The target is an ester cyclase from Chitinophaga, or possibly one domain of it.

Target sequence: MQTVQELNKSVVRRFNEAFIINGDLQAFEEIVAPDFINATAPPGWPADKESTRDFILLGLRKAFADLTLEIFDMVAEDDKVFTHKAFTGIHVEELLGVAPTGKKTTLRIMDLIELKDGQYVKHWSVRELKTTV

Starting nanobody, numbered sequentially along the chain: QVQLVESGGGLVQAGGSLRLSCAASGSTSPYFRMGWYRQAPGKQRELVAAIYSFGAIYYADSVKGRFTLSRDNAKNTVYLQMNSLKPEDTAVYYCNVRRRDDYWGQGTQVTVSS

All structures and outcomes here are computed rather than measured, and each change in binding reflects how a model rates that variant's predicted interface.

The first mutant of the nanobody is Tyr52Trp + Tyr58Trp, both in CDR2. Its predicted affinity is seemingly far lower than the starting design's. Tyr52 hydrogen-bonds to the target's Asp54 and packs against that residue and Leu58, while Tyr58 only grazes Leu58. The mutant has no reliable pose, so its contacts are unknown, but tryptophan is bulkier and lacks tyrosine's hydroxyl, which may spoil the fit at 52.

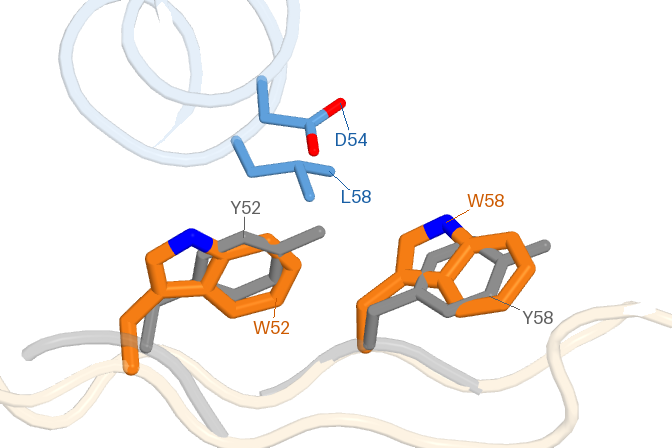
Tyr52Trp + Tyr58Trp laid onto the earlier design's pose near target Asp54 and Leu58, with old side chains gray, new ones orange and target residues blue. Only one of the repeated predictions is pictured each time, with dashes for its possible hydrogen bonds; the text follows the consensus of the predictions, so the two can differ.

Tyr52Asn + Arg99Gly versus the starting design: a large advantage to the start in predicted binding. The model cannot place this mutant with confidence. Asparagine can form hydrogen bonds, but is probably too short to reach the target's Asp54 and Leu58 as tyrosine does. Arg99, in CDR3, only brushes the target's Gly44 and Pro46.

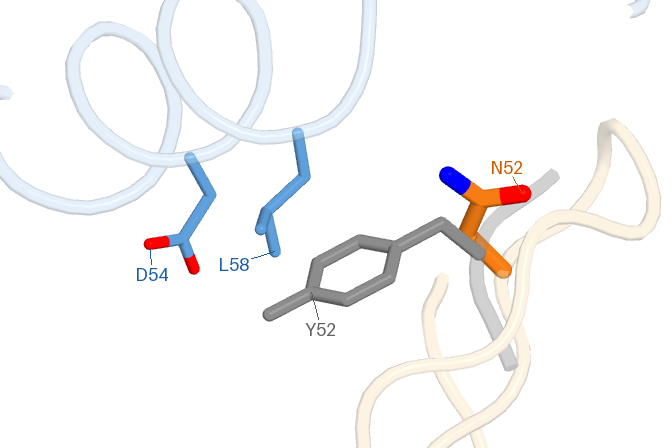
Tyr52Asn overlaid on the earlier design's pose, with target Asp54 and Leu58.

Predicted binding strength for Tyr52Ser + Phe54Tyr seems far lower than for the start. The binder's Phe54, in CDR2, nestles against the target's Trp45, Phe55, Leu58 and Gly59. No dependable pose emerges. A hydroxyl may be unwelcome in that greasy patch, and serine at 52 keeps a hydroxyl without the ring that positions it.

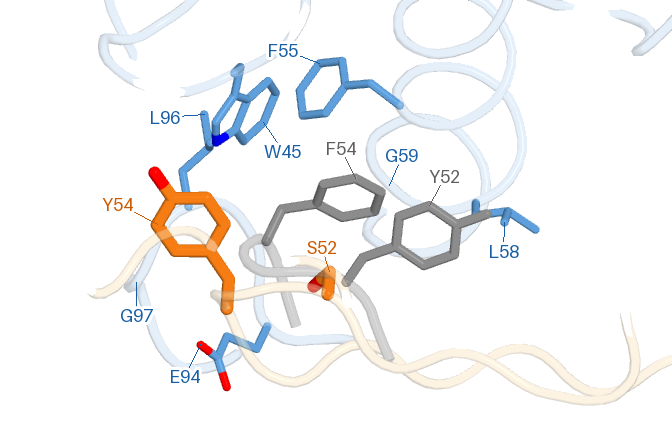
Tyr52Ser + Phe54Tyr on the earlier design's pose, with target residues including Trp45, Phe55, Leu58 and Gly59.

Honestly, the CDR3 mutant Arg98Gln + Arg100Asn looks like a big step backward in predicted binding. Arg98 rests on the target's Pro46 and forms salt bridges with Asp48 and Glu50, whereas Arg100 just skims the Gly44 to Pro46 loop. The mutant's pose is uncertain, but neutral glutamine cannot make salt bridges, a plausible cost beside two acids.

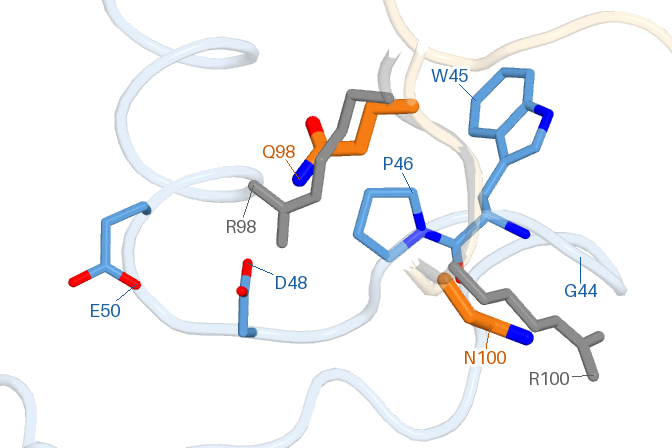
Arg98Gln + Arg100Asn with target Gly44, Trp45, Pro46, Asp48 and Glu50.

Ala56Tyr + Asp102Glu seemingly has higher predicted affinity than the start. In CDR2, Ala56 packs on the target's Leu58, and the longer tyrosine reaches Lys62 as well. Position 102, in CDR3, has no steady target contact before or after, and the binder's Arg33, in CDR1, loses its salt bridge to the target's Glu50. The extra packing may explain the gain, though the substitutions are not tested separately. Both carry forward into the best design so far.

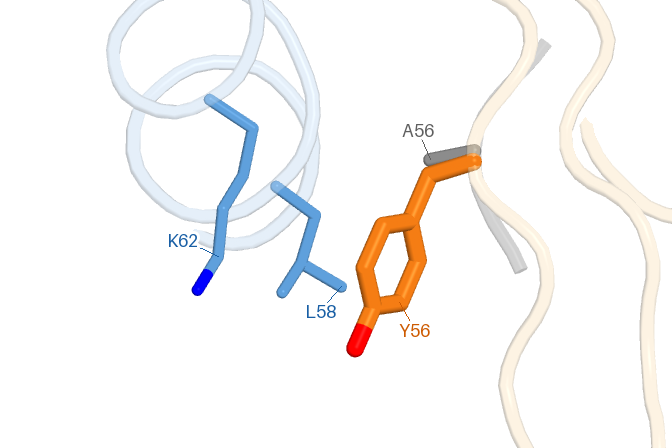
Ala56Tyr with target Leu58 and Lys62.

Phe32Tyr + Arg100Asn versus the best design so far: predicted binding strongly favors the existing design. In CDR1, Phe32 packs on the target's Trp45, Pro46, Ser51 and Asp54, and tyrosine keeps all but Asp54. Arg100 here has a backbone-to-backbone hydrogen bond with the target's Gly44, which dwindles to light contact with asparagine. Elsewhere, the binder's Ser53 gains packing on Trp45, but Tyr52 loses its hydrogen bond to Asp54. The lost bonds suggest a small, costly shift in how the nanobody sits.

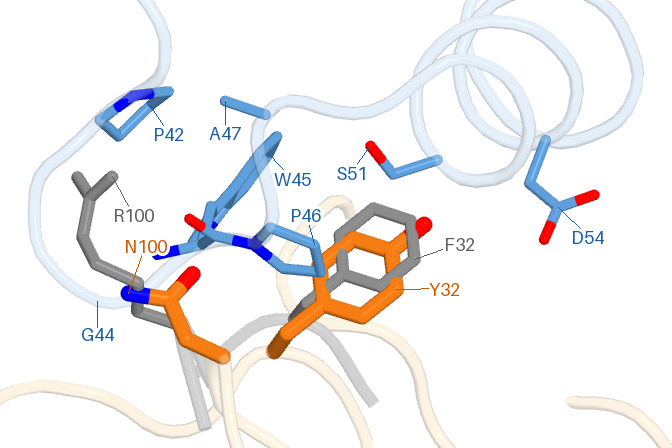
Phe32Tyr + Arg100Asn with target residues including Gly44, Trp45, Pro46, Ser51 and Asp54.

Modelled binding for Gly55Asp + Tyr56Trp seems much weaker than for the best design so far. The binder's Gly55, in CDR2, lies just within reach of the target's Glu94, and Tyr56 lies against Leu58 and Lys62. With no trustworthy pose, the cause is a guess: aspartate could repel Glu94 or stiffen the loop, and tryptophan could crowd it.

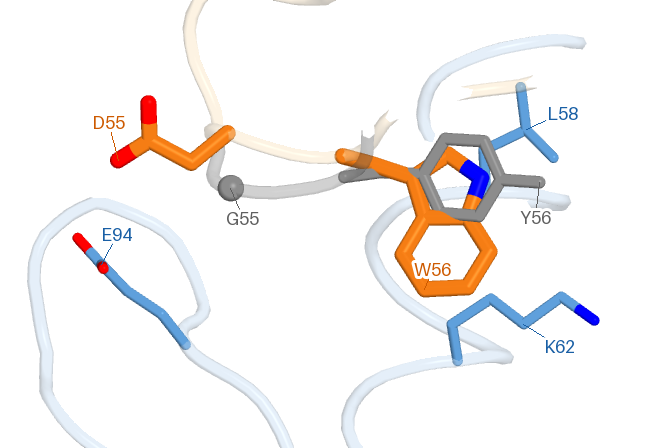
Gly55Asp + Tyr56Trp with target Leu58, Lys62 and Glu94.

The Tyr52Ala + Arg98Ile mutant looks like a major setback in predicted affinity. It finds no convincing pose. Alanine cannot hydrogen-bond to the target's Asp54 through its side chain, and isoleucine offers no charge to Asp48 and Glu50, so two polar anchors are presumably lost together.

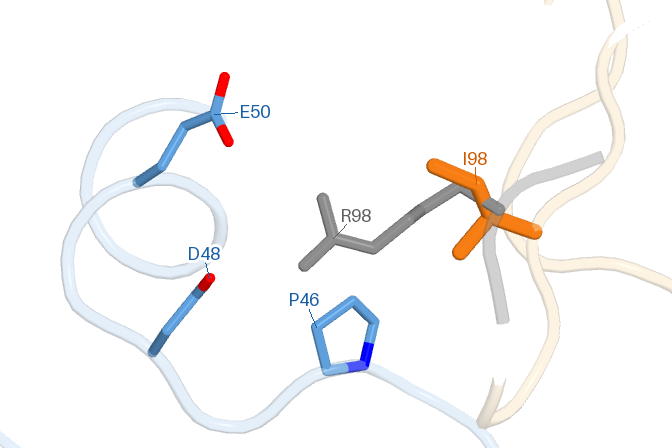
Arg98Ile laid onto the earlier design's pose, with target Pro46, Asp48 and Glu50.

Tyr56Gly + Arg99Ser seemingly raises predicted affinity above that of the best design so far. Glycine gives up the packing on the target's Leu58 and Lys62, leaving only a faint touch on Leu58. Serine, like the arginine before it, merely brushes the loop around Gly44 and Pro46. Meanwhile, the binder's Arg33 regains its salt bridge to Glu50, and Phe54 adds packing on the target's Asp54. Smaller side chains may let the main contacts settle, and the tyrosine's packing is evidently dispensable. Both substitutions join Glu102 in the best design so far.

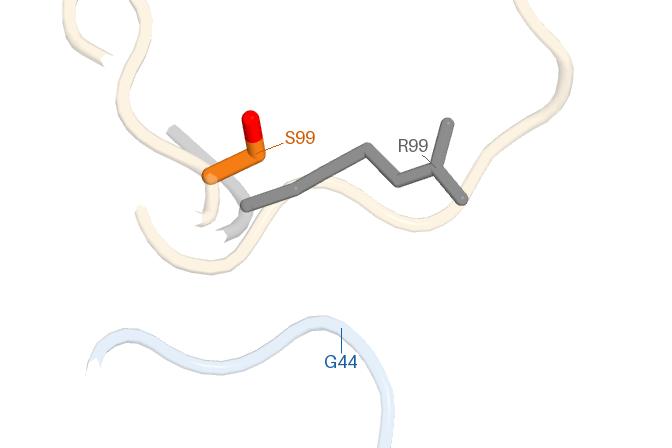
Arg99Ser with target Gly44.

Phe54Glu + Gly56Ile versus the best design so far: the mutant trails by a wide margin in predicted binding. Besides its packing, the binder's Phe54 now has a backbone-to-backbone hydrogen bond with the target's Leu96. The mutant's placement is unresolved. Glutamate would bring a charge into a mostly nonpolar patch beside the target's Asp54, and branched isoleucine may constrain the loop.

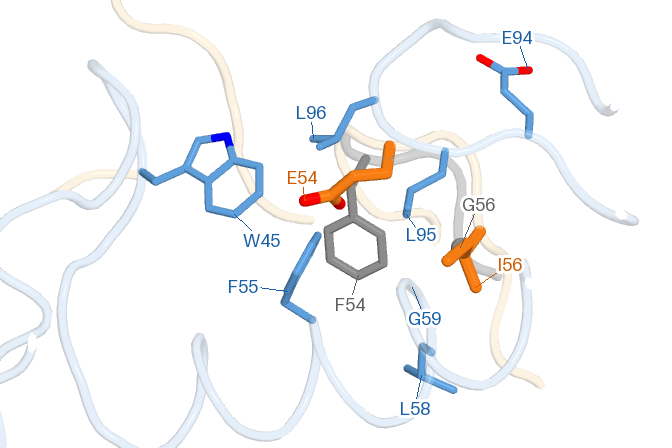
Phe54Glu + Gly56Ile on the earlier design's pose, with target residues including Trp45, Phe55, Leu58 and Leu96.

Computed binding strength for Tyr52Phe + Ser53Thr seems far below that of the best design so far. These conservative changes leave no reliable pose. Phenylalanine lacks the hydroxyl that likely bonds to the target's Asp54, and threonine's extra methyl could disturb the hydrogen bond from Ser53, in CDR2, to the target's Trp45.

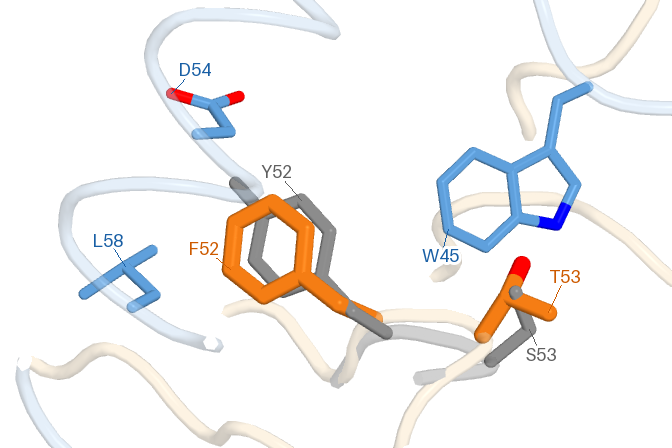
Tyr52Phe + Ser53Thr overlaid on the earlier design's pose, with target Trp45, Asp54 and Leu58.

Honestly, Phe54Val + Ser99Gly looks like a long step backward in the prediction. The model settles on no clear pose. Valine is hydrophobic but probably too small to span the target's Trp45, Phe55 and Leu58. Ser99 has little contact to lose, though glycine might loosen CDR3.

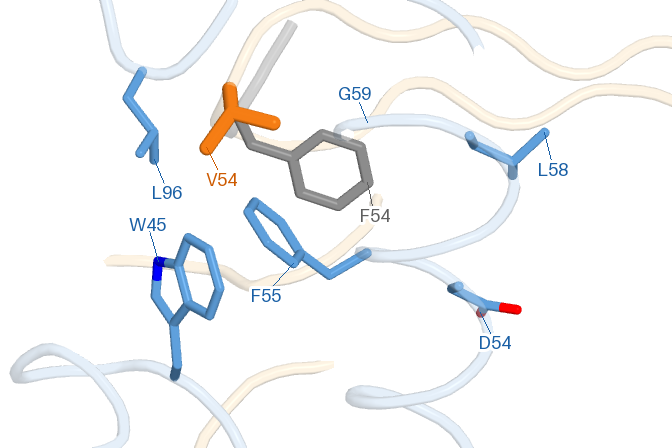
Phe54Val laid onto the earlier design's pose, with target residues including Trp45, Phe55 and Leu58.

The predicted affinity of Arg98Asp + Ser99Pro is seemingly much lower than that of the best design so far. Its pose is uncertain, but aspartate would replace attraction to the target's Asp48 and Glu50 with repulsion. Proline next door could also reshape CDR3.

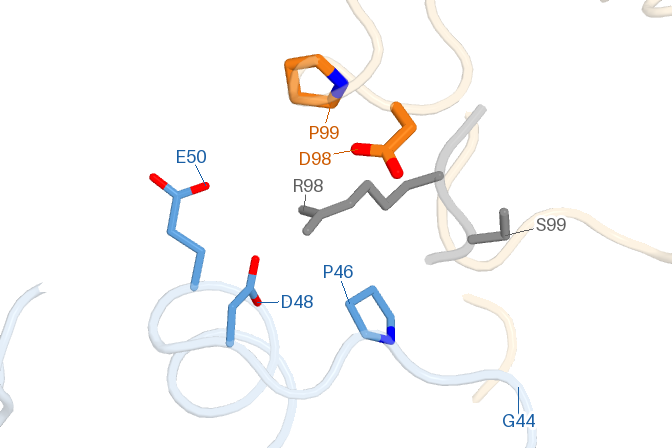
Arg98Asp + Ser99Pro with target Gly44, Pro46, Asp48 and Glu50.

Phe32Arg + Phe54Leu versus the best design so far: a large predicted advantage to the existing design. Both phenylalanines pack on the target's Trp45, and without them no credible pose appears. Leucine keeps the greasiness but not the flat ring, while charged arginine seems a poor partner for Trp45 and Pro46.

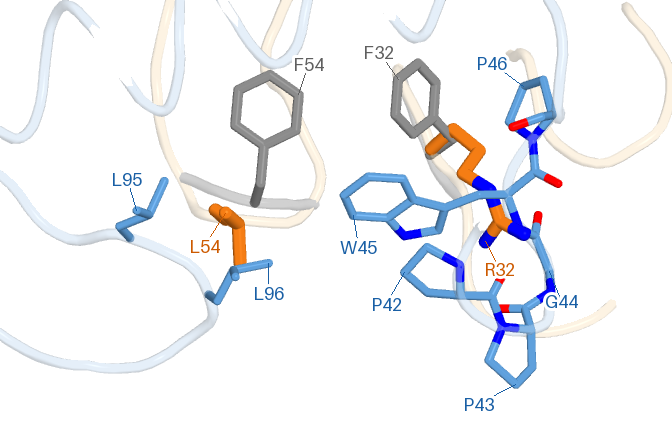
Phe32Arg + Phe54Leu on the earlier design's pose, with target residues including Trp45, Pro46, Leu95 and Leu96.

Expected binding for Phe32Arg + Tyr52Ser seems far weaker than for the best design so far. Again the model cannot place it. Phe54 stays this time, but apparently cannot make up for losing one ring against the target's Trp45 and Pro46 and another against Asp54 and Leu58.

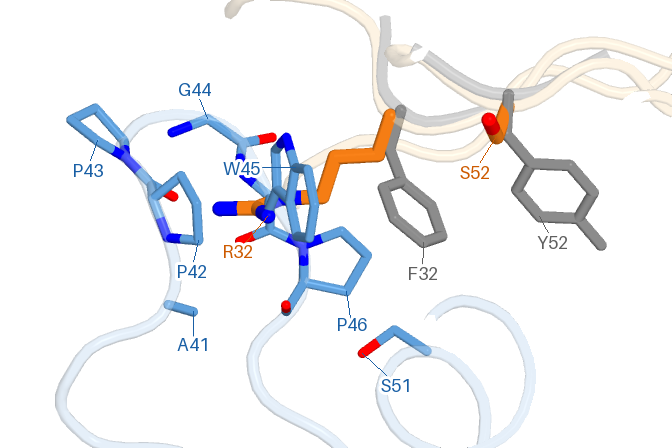
Phe32Arg + Tyr52Ser overlaid on the earlier design's pose, with target residues including Trp45, Pro46 and Ser51.

The Phe32Tyr + Phe54Gly mutant looks like a steep decline in predicted binding. Tyr32 allowed a pose earlier, and this mutant has no dependable one. That casts suspicion on glycine, which leaves no side chain to cover the target's Trp45, Phe55 and Leu58.

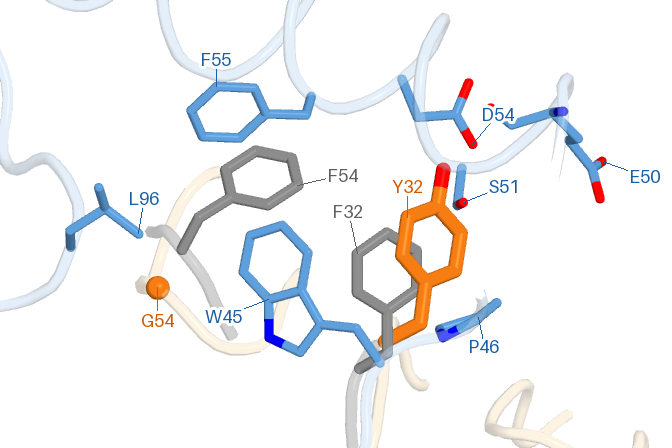
Phe32Tyr + Phe54Gly laid onto the earlier design's pose, with target residues including Trp45, Pro46 and Phe55.

Tyr52Phe + Arg100Leu seemingly has far lower predicted affinity than the best design so far. No firm pose results. Arg100 only skims the target's loop around Gly44, so the missing hydroxyl at 52 is the likelier cause, although a role for leucine cannot be excluded.

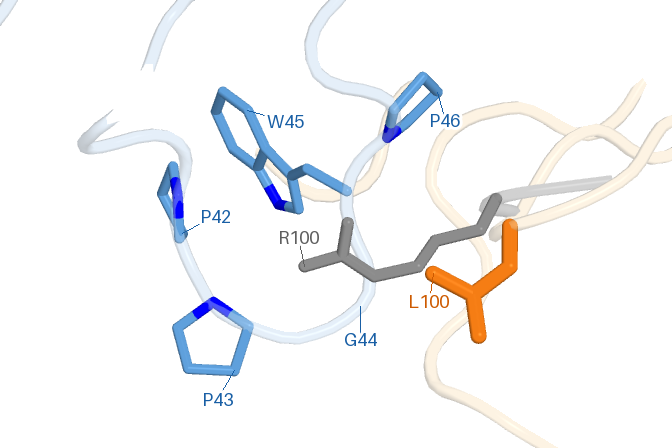
Arg100Leu on the earlier design's pose, with target Pro42, Pro43, Gly44, Trp45 and Pro46.

The best design overall is the Tyr56Gly + Arg99Ser mutant, which differs from the start by Ala56Gly + Arg99Ser + Asp102Glu. It is predicted to bind far better than the start, with moderate confidence in its interface.

Final sequence: QVQLVESGGGLVQAGGSLRLSCAASGSTSPYFRMGWYRQAPGKQRELVAAIYSFGGIYYADSVKGRFTLSRDNAKNTVYLQMNSLKPEDTAVYYCNVRSRDEYWGQGTQVTVSS

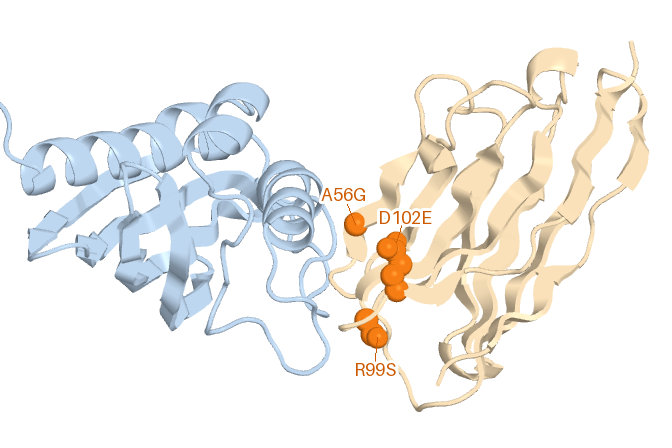
The whole final complex, with the target pale blue, the binder pale orange and side chains that differ from the start as orange spheres.

The predictions favor a binder with aromatic rings for this target's nonpolar surface: Phe32 against the target's Trp45, Pro46 and Ser51, and Phe54 against Trp45, Phe55, Leu58 and Gly59, with a backbone bond to Leu96. They favor hydroxyls at the binder's Tyr52 and Ser53, which hydrogen-bond to the target's Asp54 and Trp45 respectively. They also favor positive charge facing the target's acids, with Arg33 meeting Glu50 and Asp54, and Arg98 meeting Asp48 and Glu50.

The predicted gains come from changes at the margins, ending with small residues at binder positions 56 and 99. The changes to avoid are replacing the rings at 32, 52 or 54, even with close relatives, and removing or reversing the charge at 98. Because every mutant carries two substitutions, these preferences are inferred from recurring patterns, and no single substitution's effect is isolated.